A phenylalanine on a helix, with leucine, isoleucine and methionine for company and charged residues nearby, marks the site we are looking at today. It belongs to asparagine synthase from Bifidobacterium, and our binder is a 121-residue nanobody. Every structure and every shift in binding here is computed, and none has been measured.

Here is the target, possibly one domain of the enzyme: MQTDDTMANTSLKDQISLYPKEGGAIVFVNDTGEYLQINEIGRIILDGLMHGKTVEDCTNEIAEEYRADRQIIVRDTERFLADMGKHVRL

And here is the starting nanobody: EVQLVESGGGLVQPGGSLRLSCAASGFTDTFPLMAWYRQAPGKGRELVAGIYIGGRTFYADSVKGRFTISRDNAKNTLYLQMNSLRPEDTAVYYCAADRKFVRISDDFDHWGQGTLVTVSS

The two are predicted to dock like this:
Amino acid sequence: MQTDDTMANTSLKDQISLYPKEGGAIVFVNDTGEYLQINEIGRIILDGLMHGKTVEDCTNEIAEEYRADRQIIVRDTERFLADMGKHVRL
Amino acid sequence: EVQLVESGGGLVQPGGSLRLSCAASGFTDTFPLMAWYRQAPGKGRELVAGIYIGGRTFYADSVKGRFTISRDNAKNTLYLQMNSLRPEDTAVYYCAADRKFVRISDDFDHWGQGTLVTVSS
Repeated sequence: MQTDDTMANTSLKDQISLYPKEGGAIVFVNDTGEYLQINEIGRIILDGLMHGKTVEDCTNEIAEEYRADRQIIVRDTERFLADMGKHVRL
Repeated sequence: EVQLVESGGGLVQPGGSLRLSCAASGFTDTFPLMAWYRQAPGKGRELVAGIYIGGRTFYADSVKGRFTISRDNAKNTLYLQMNSLRPEDTAVYYCAADRKFVRISDDFDHWGQGTLVTVSS
């Protein structure tokens, strides 16, 4: 687990831009210029992390709001973040 | 193997209504997310509406207030009630289903073959 560091370490909010759309968002990766499409739950997770929420905060909120099995939400979120880690530093 | 089969398309006059259905087979669990997409001639496939297993819905702006998405989780069946139809709603309508709540990609795990809706006088 990393600690919050000085401006020498790039935070997620400095690495991407989110552009909301129906059903999700477009993620623009600032350094590479690539764009990714994610669904609304993905948007909620990335937006939460960009604003200081923990992964646990996000998954608890999603499970509650979507009336879904928390264990499944956690599993899918971990997989999503691993995939996002191919494009950004998490 | 999962199969999605749409039905209910047809020819209808402007201002009319249609109800689309999508039956899923080959999957014993309930899909976290199901959606309707459409593709008009010469255009890309676009979202119409989606619905999560818990009942939360979302709609494209162009159909809000006119279309209602619903699902029967026990039957893995998806519905689209289309009211106040317009010529620009003419398209092949596709059922889509996803096994995951979240992913990178606009591509759903499973797609149907589509049902044609034509809105014309």

Numbering runs sequentially along each chain, without an antibody scheme. That phenylalanine is target Phe80, and the nanobody's CDR3 loop meets it with Val102 and Ile104, while CDR2 lies against target Glu65 and Tyr66. We compare each mutant with its parent, the best design so far.

When p.Tyr52Lys, p.Lys100Tyr and p.Val102Leu are applied, predicted contact with the target weakens sharply. In the parent, binder Tyr52 and Val102 both rest on target Ile41. The mutant cannot be placed reliably, so we cannot say which replacement is responsible.

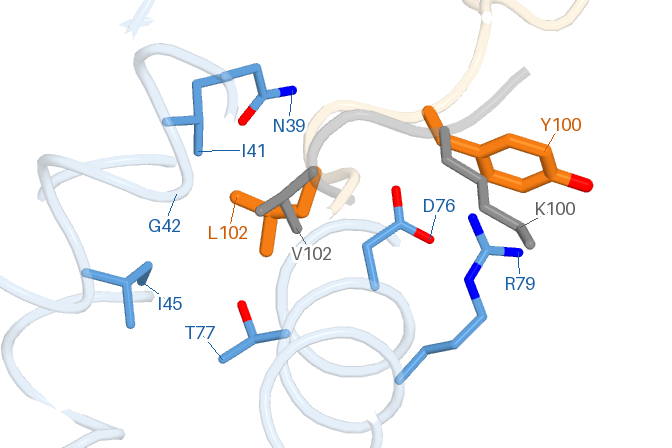
Binder p.Val102Leu and p.Lys100Tyr near target Ile41, Ile45 and Asp76, with old side chains gray, new ones orange and target residues blue. In every panel, a dashed line is a polar contact in that particular model; the description keeps to bonds found in a majority of the models.

The p.Val102Ile and p.Ile104Leu pair is predicted to compromise affinity. Binder residue 102 adds target Thr77 to its contacts, and the binder's Arg103 backbone bonds to target Asn39. But Leu104 loses target Phe80, which may outweigh those gains.

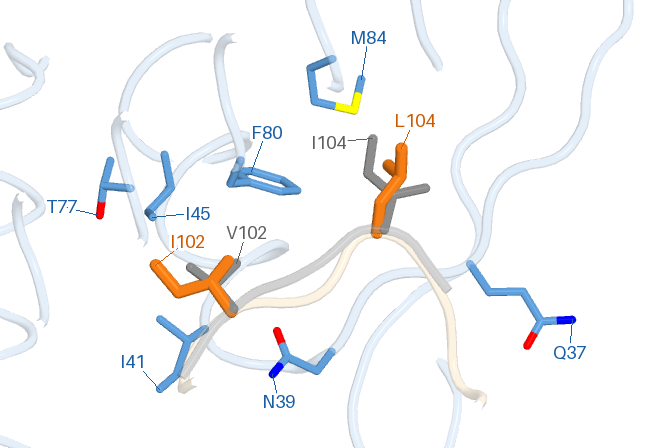
Binder p.Val102Ile and p.Ile104Leu beside target Ile41, Thr77, Phe80 and Met84.

The expected effect of p.Arg56His with p.Lys100Arg is better engagement than the parent's. Binder His56 gives up a salt bridge to target Glu65. However, where Lys100 only grazed target Asp76, Arg100 lies against it and bridges to target Asp83, despite the target's positive Arg79 nearby. The new bridge plausibly pays for the old, and we keep both replacements.

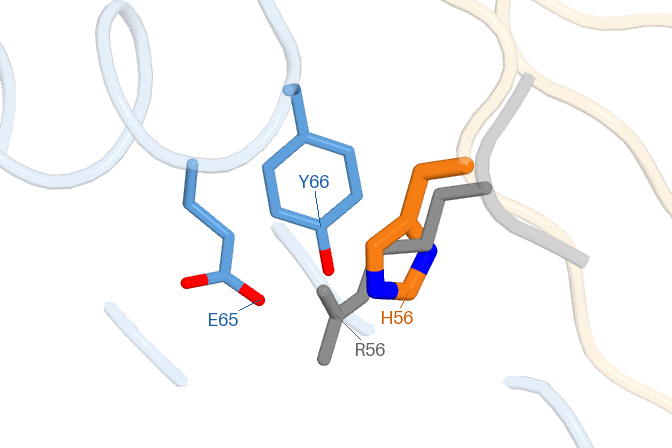
Binder p.Arg56His beside target Glu65 and Tyr66.

With p.Phe101Ile and p.Val102Thr applied, modelled binding strengthens. Binder Ile101 keeps its backbone hydrogen bonds, while its packing moves from target Ala68, Ile72 and Ile73 toward Ile41 and Asp76. Binder Thr102, shaped like valine but carrying a hydroxyl, stays on target Ile41 and Phe80 and hydrogen-bonds to Asn39 and the Gly42 backbone. That seems to suit a partly polar pocket. The binder's Arg99 backbone also bonds to target Arg75, and both replacements go forward.

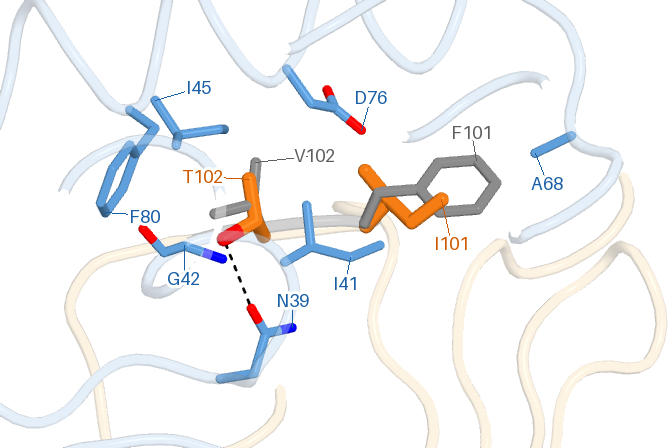
Binder p.Phe101Ile and p.Val102Thr among target Asn39, Ile41, Gly42 and Phe80.

Combining p.Arg100Ser with p.Ile104Tyr severely compromises predicted affinity. Binder Tyr104 retains the old packing and adds a hydrogen bond to target His87. Yet Ser100 cannot reach target Asp83, and the hydrogen bonds from binder Arg99 and Thr102 disappear, apparently a poor trade.

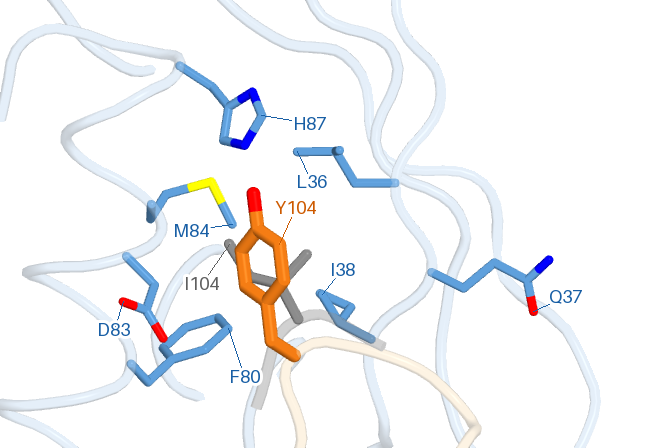
Binder p.Ile104Tyr near target Leu36, Phe80, Met84 and His87.

For p.Arg100Tyr with p.Thr102His, computed engagement falls far below the parent's. No dependable pose emerges. Losing the arginine's charge and crowding the threonine's pocket are both reasonable suspects.

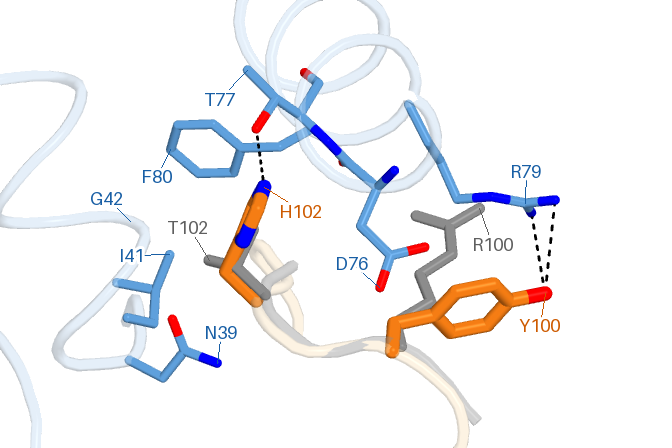
Binder p.Thr102His and p.Arg100Tyr near target Asn39, Asp76 and Phe80.

When we apply p.Ile53Leu, p.Arg100Gln and p.Ile104Val, binding is expected to weaken. Binder residue 53 loses its faint touch on target Ala68 and Ile72, Val104 keeps the same partners, and binder Tyr52 gains a hydrogen bond to target Asn39. Gln100 still lies along target Asp76 and Arg79 but forms no salt bridge, suggesting that length cannot substitute for charge.

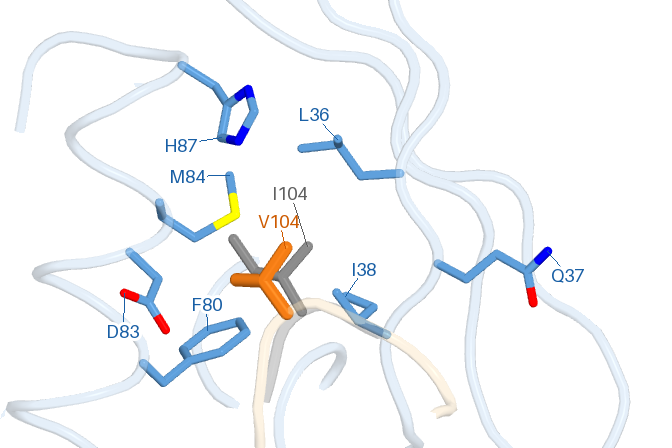
Binder p.Ile104Val beside target Leu36, Phe80 and Met84.

The p.Gly54Asn and p.Arg100Ser mutant is predicted to lose much of its affinity. It adds a side chain where glycine skims target Tyr66 and Arg67, and removes the partner of target Asp83. Without a trustworthy pose, the cause stays open.

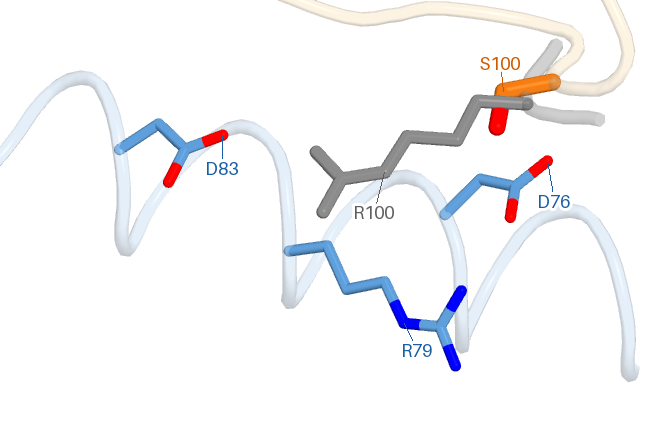
Binder p.Arg100Ser near target Asp76, Arg79 and Asp83.

The modelled effect of p.Arg100Ala with p.Arg103Asp is greatly reduced engagement. Binder Ala100 loses the salt bridge and hardly reaches target Asp76. Binder residue 103 is peripheral before and after, but both replacements remove positive charge, which probably matters opposite the target's aspartates.

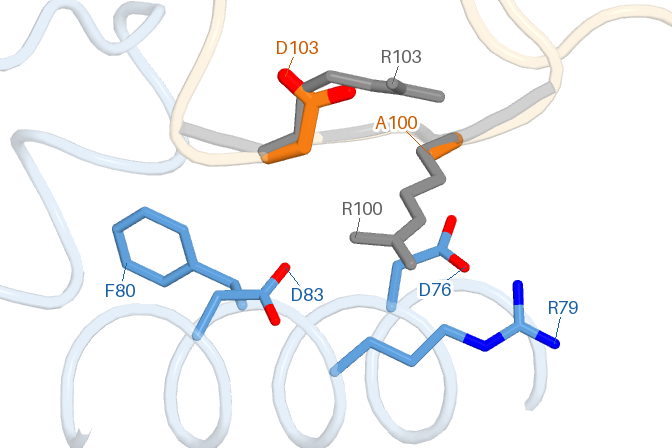
Binder p.Arg100Ala and p.Arg103Asp near target Asp76, Phe80 and Asp83.

Apply p.Tyr52Phe, p.His56Lys and p.Ser105Gly, and predicted contact strengthens. Binder Phe52 holds on to target Ile41 and Tyr66 and adds Asn39. Binder Lys56, long and positive, restores the salt bridge to target Glu65. Gly105 keeps the backbone bond to target Gln37, which needs no side chain, and binder Asp61 now touches target Glu22. The bridge is an attractive explanation, but nothing isolates it. All three enter the parent.

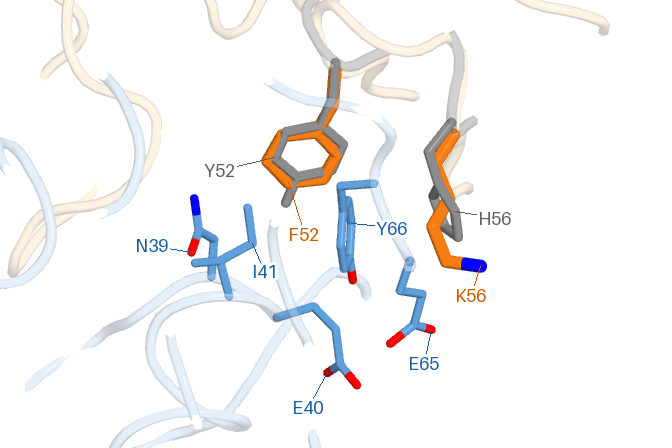
Binder p.Tyr52Phe and p.His56Lys beside target Asn39, Ile41, Glu65 and Tyr66.

Together, p.Arg100Trp and p.Thr102Tyr cut computed affinity drastically. The rings reach further, Trp100 to target Arg75 and Tyr102 to target Ile45 and Thr77, hydrogen-bonding to the latter. Binder Arg103 also engages target Asn39. Gone, though, are the bridge to target Asp83 and the threonine's hydrogen bonds. Broader packing apparently cannot replace them.

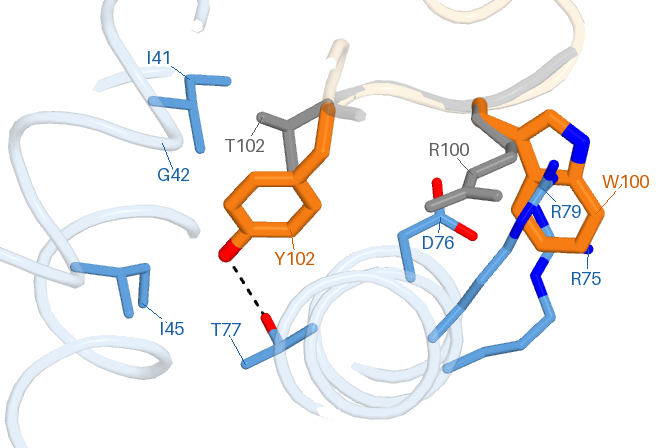
Binder p.Thr102Tyr and p.Arg100Trp among target Ile45, Arg75, Asp76 and Thr77.

With p.Leu33Ile and p.Gly54Tyr, expected engagement is far below the parent's. Binder residue 33, in CDR1, only brushes target Asn39 either way, while Tyr54 settles against target Tyr66, Arg67 and Ala68. These contacts do not explain the loss, though the loop may need glycine's backbone freedom.

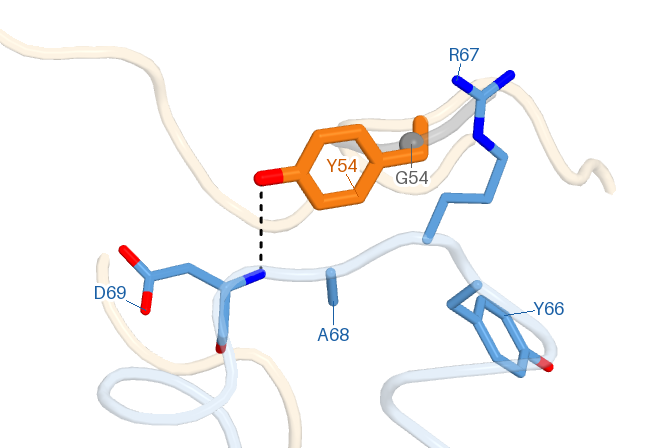
Binder p.Gly54Tyr beside target Tyr66, Arg67 and Ala68.

When p.Lys56Trp and p.Arg100Glu are applied, modelled binding weakens dramatically, and no convincing complex forms. The positive partners of target Glu65 and Asp83 are both removed, and a glutamate would presumably be repelled by target Asp76 and Asp83.

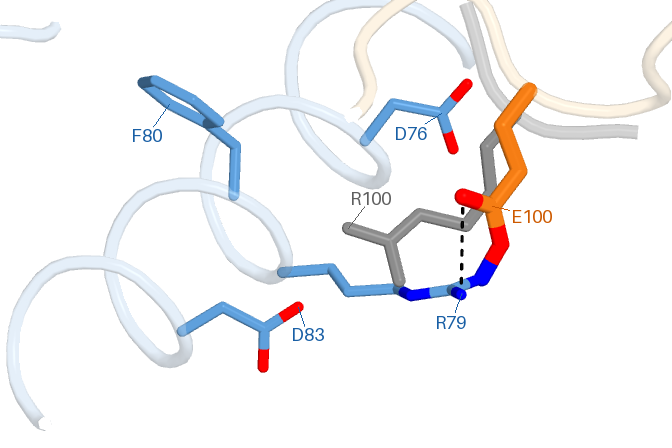
Binder p.Arg100Glu near target Asp76, Arg79 and Asp83.

The p.Gly54Gln and p.Gly105Asn pair is predicted to compromise affinity badly. The parent's glycines sit by target Tyr66 and Gln37 respectively. Side chains could crowd or reshape either loop, but the pose is too uncertain to tell.

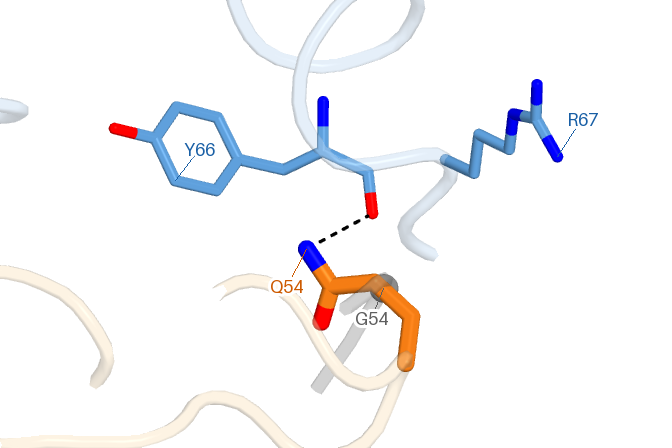
Binder p.Gly54Gln beside target Tyr66 and Arg67.

For p.Ile104His with p.Gly105Asn, computed engagement is comparable to the parent's, so the parent stays. Binder His104 lets go of target Leu36, but Asn105 picks it up and bonds to the target's Gln37 backbone, while Asp106 takes over the backbone pairing there. Since Asn105 is tolerated here, binder Gln54 becomes the likelier cause of the previous loss.

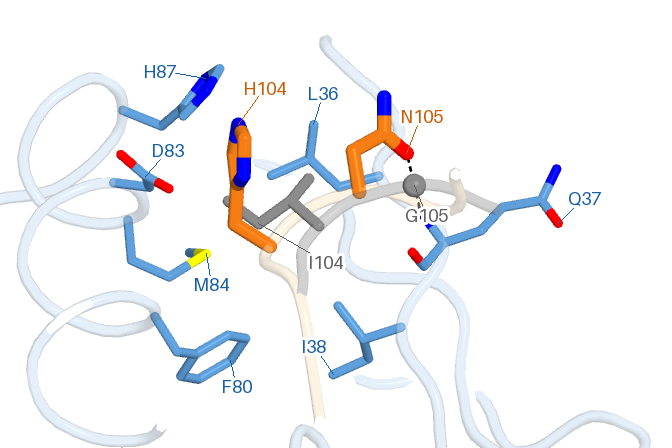
Binder p.Ile104His and p.Gly105Asn near target Leu36, Gln37 and Phe80.

Once p.Arg100Gly, p.Gly105Phe and p.Asp106Thr are applied, binding is expected to weaken greatly. The mutant lacks the arginine that reaches target Asp83 and alters both residues lying against target Gln37. With no reliable placement, we cannot separate these effects.

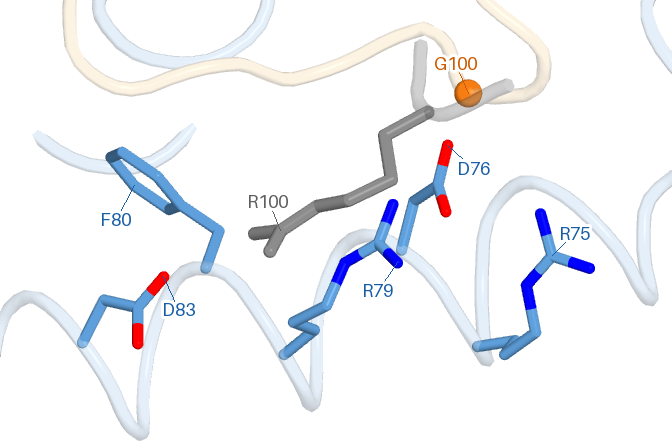
Binder p.Arg100Gly near target Asp76, Arg79 and Asp83.

The p.Leu33Phe and p.Gly105Glu combination sharply lowers predicted affinity. Binder Glu105 keeps the backbone bond and leans on target Gln37, but binder Phe33 makes no lasting contact, and Ile101 loses a contact with target Ile73 that it has in this parent. Such modest changes leave the large drop unexplained.

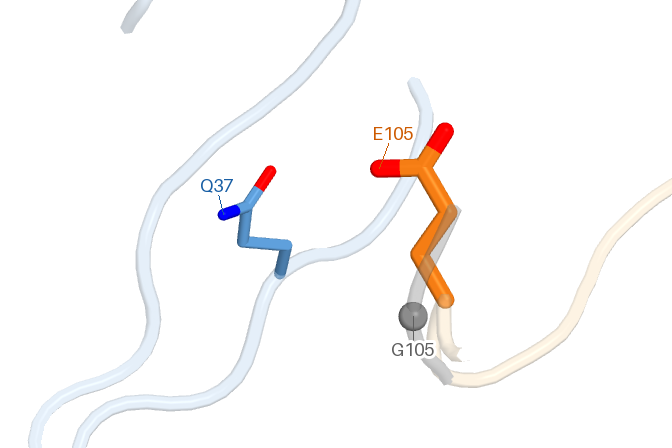
Binder p.Gly105Glu beside target Gln37.

So the best design carries p.Tyr52Phe, p.Arg56Lys, p.Lys100Arg, p.Phe101Ile, p.Val102Thr and p.Ser105Gly. Its interface is confidently modelled, and it is predicted to bind far better than the starting nanobody.

Here is its sequence: EVQLVESGGGLVQPGGSLRLSCAASGFTDTFPLMAWYRQAPGKGRELVAGIFIGGKTFYADSVKGRFTISRDNAKNTLYLQMNSLRPEDTAVYYCAADRRITRIGDDFDHWGQGTLVTVSS

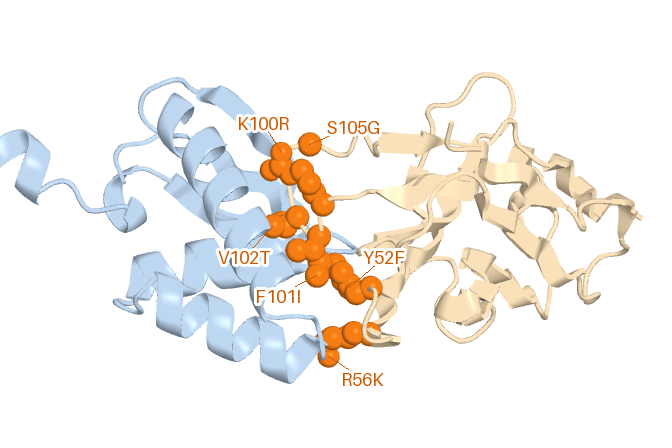
The final complex, with the target pale blue, the binder pale orange and side chains that differ from the start as orange spheres.

What does this target want, then? Every mutant combines replacements, so our lessons about single positions are inferences. The predictions favor long, positive side chains opposite its acids: binder Arg100 for target Asp83, and binder Lys56 for target Glu65. Around target Ile41 and Phe80 they favor compact, branched residues, with Ile101 and Ile104 supplying hydrophobic packing and Thr102 offering a hydroxyl to target Asn39 and Gly42. They also favor an aromatic ring at binder position 52 against target Tyr66, and a backbone free to pair with target Gln37, as Gly105 does.

They argue against giving up binder Arg100, enlarging residue 102 or replacing Gly54, since every mutant that does so fares worse. Above all, they discourage adding bulky rings at the expense of well-placed salt bridges and hydrogen bonds.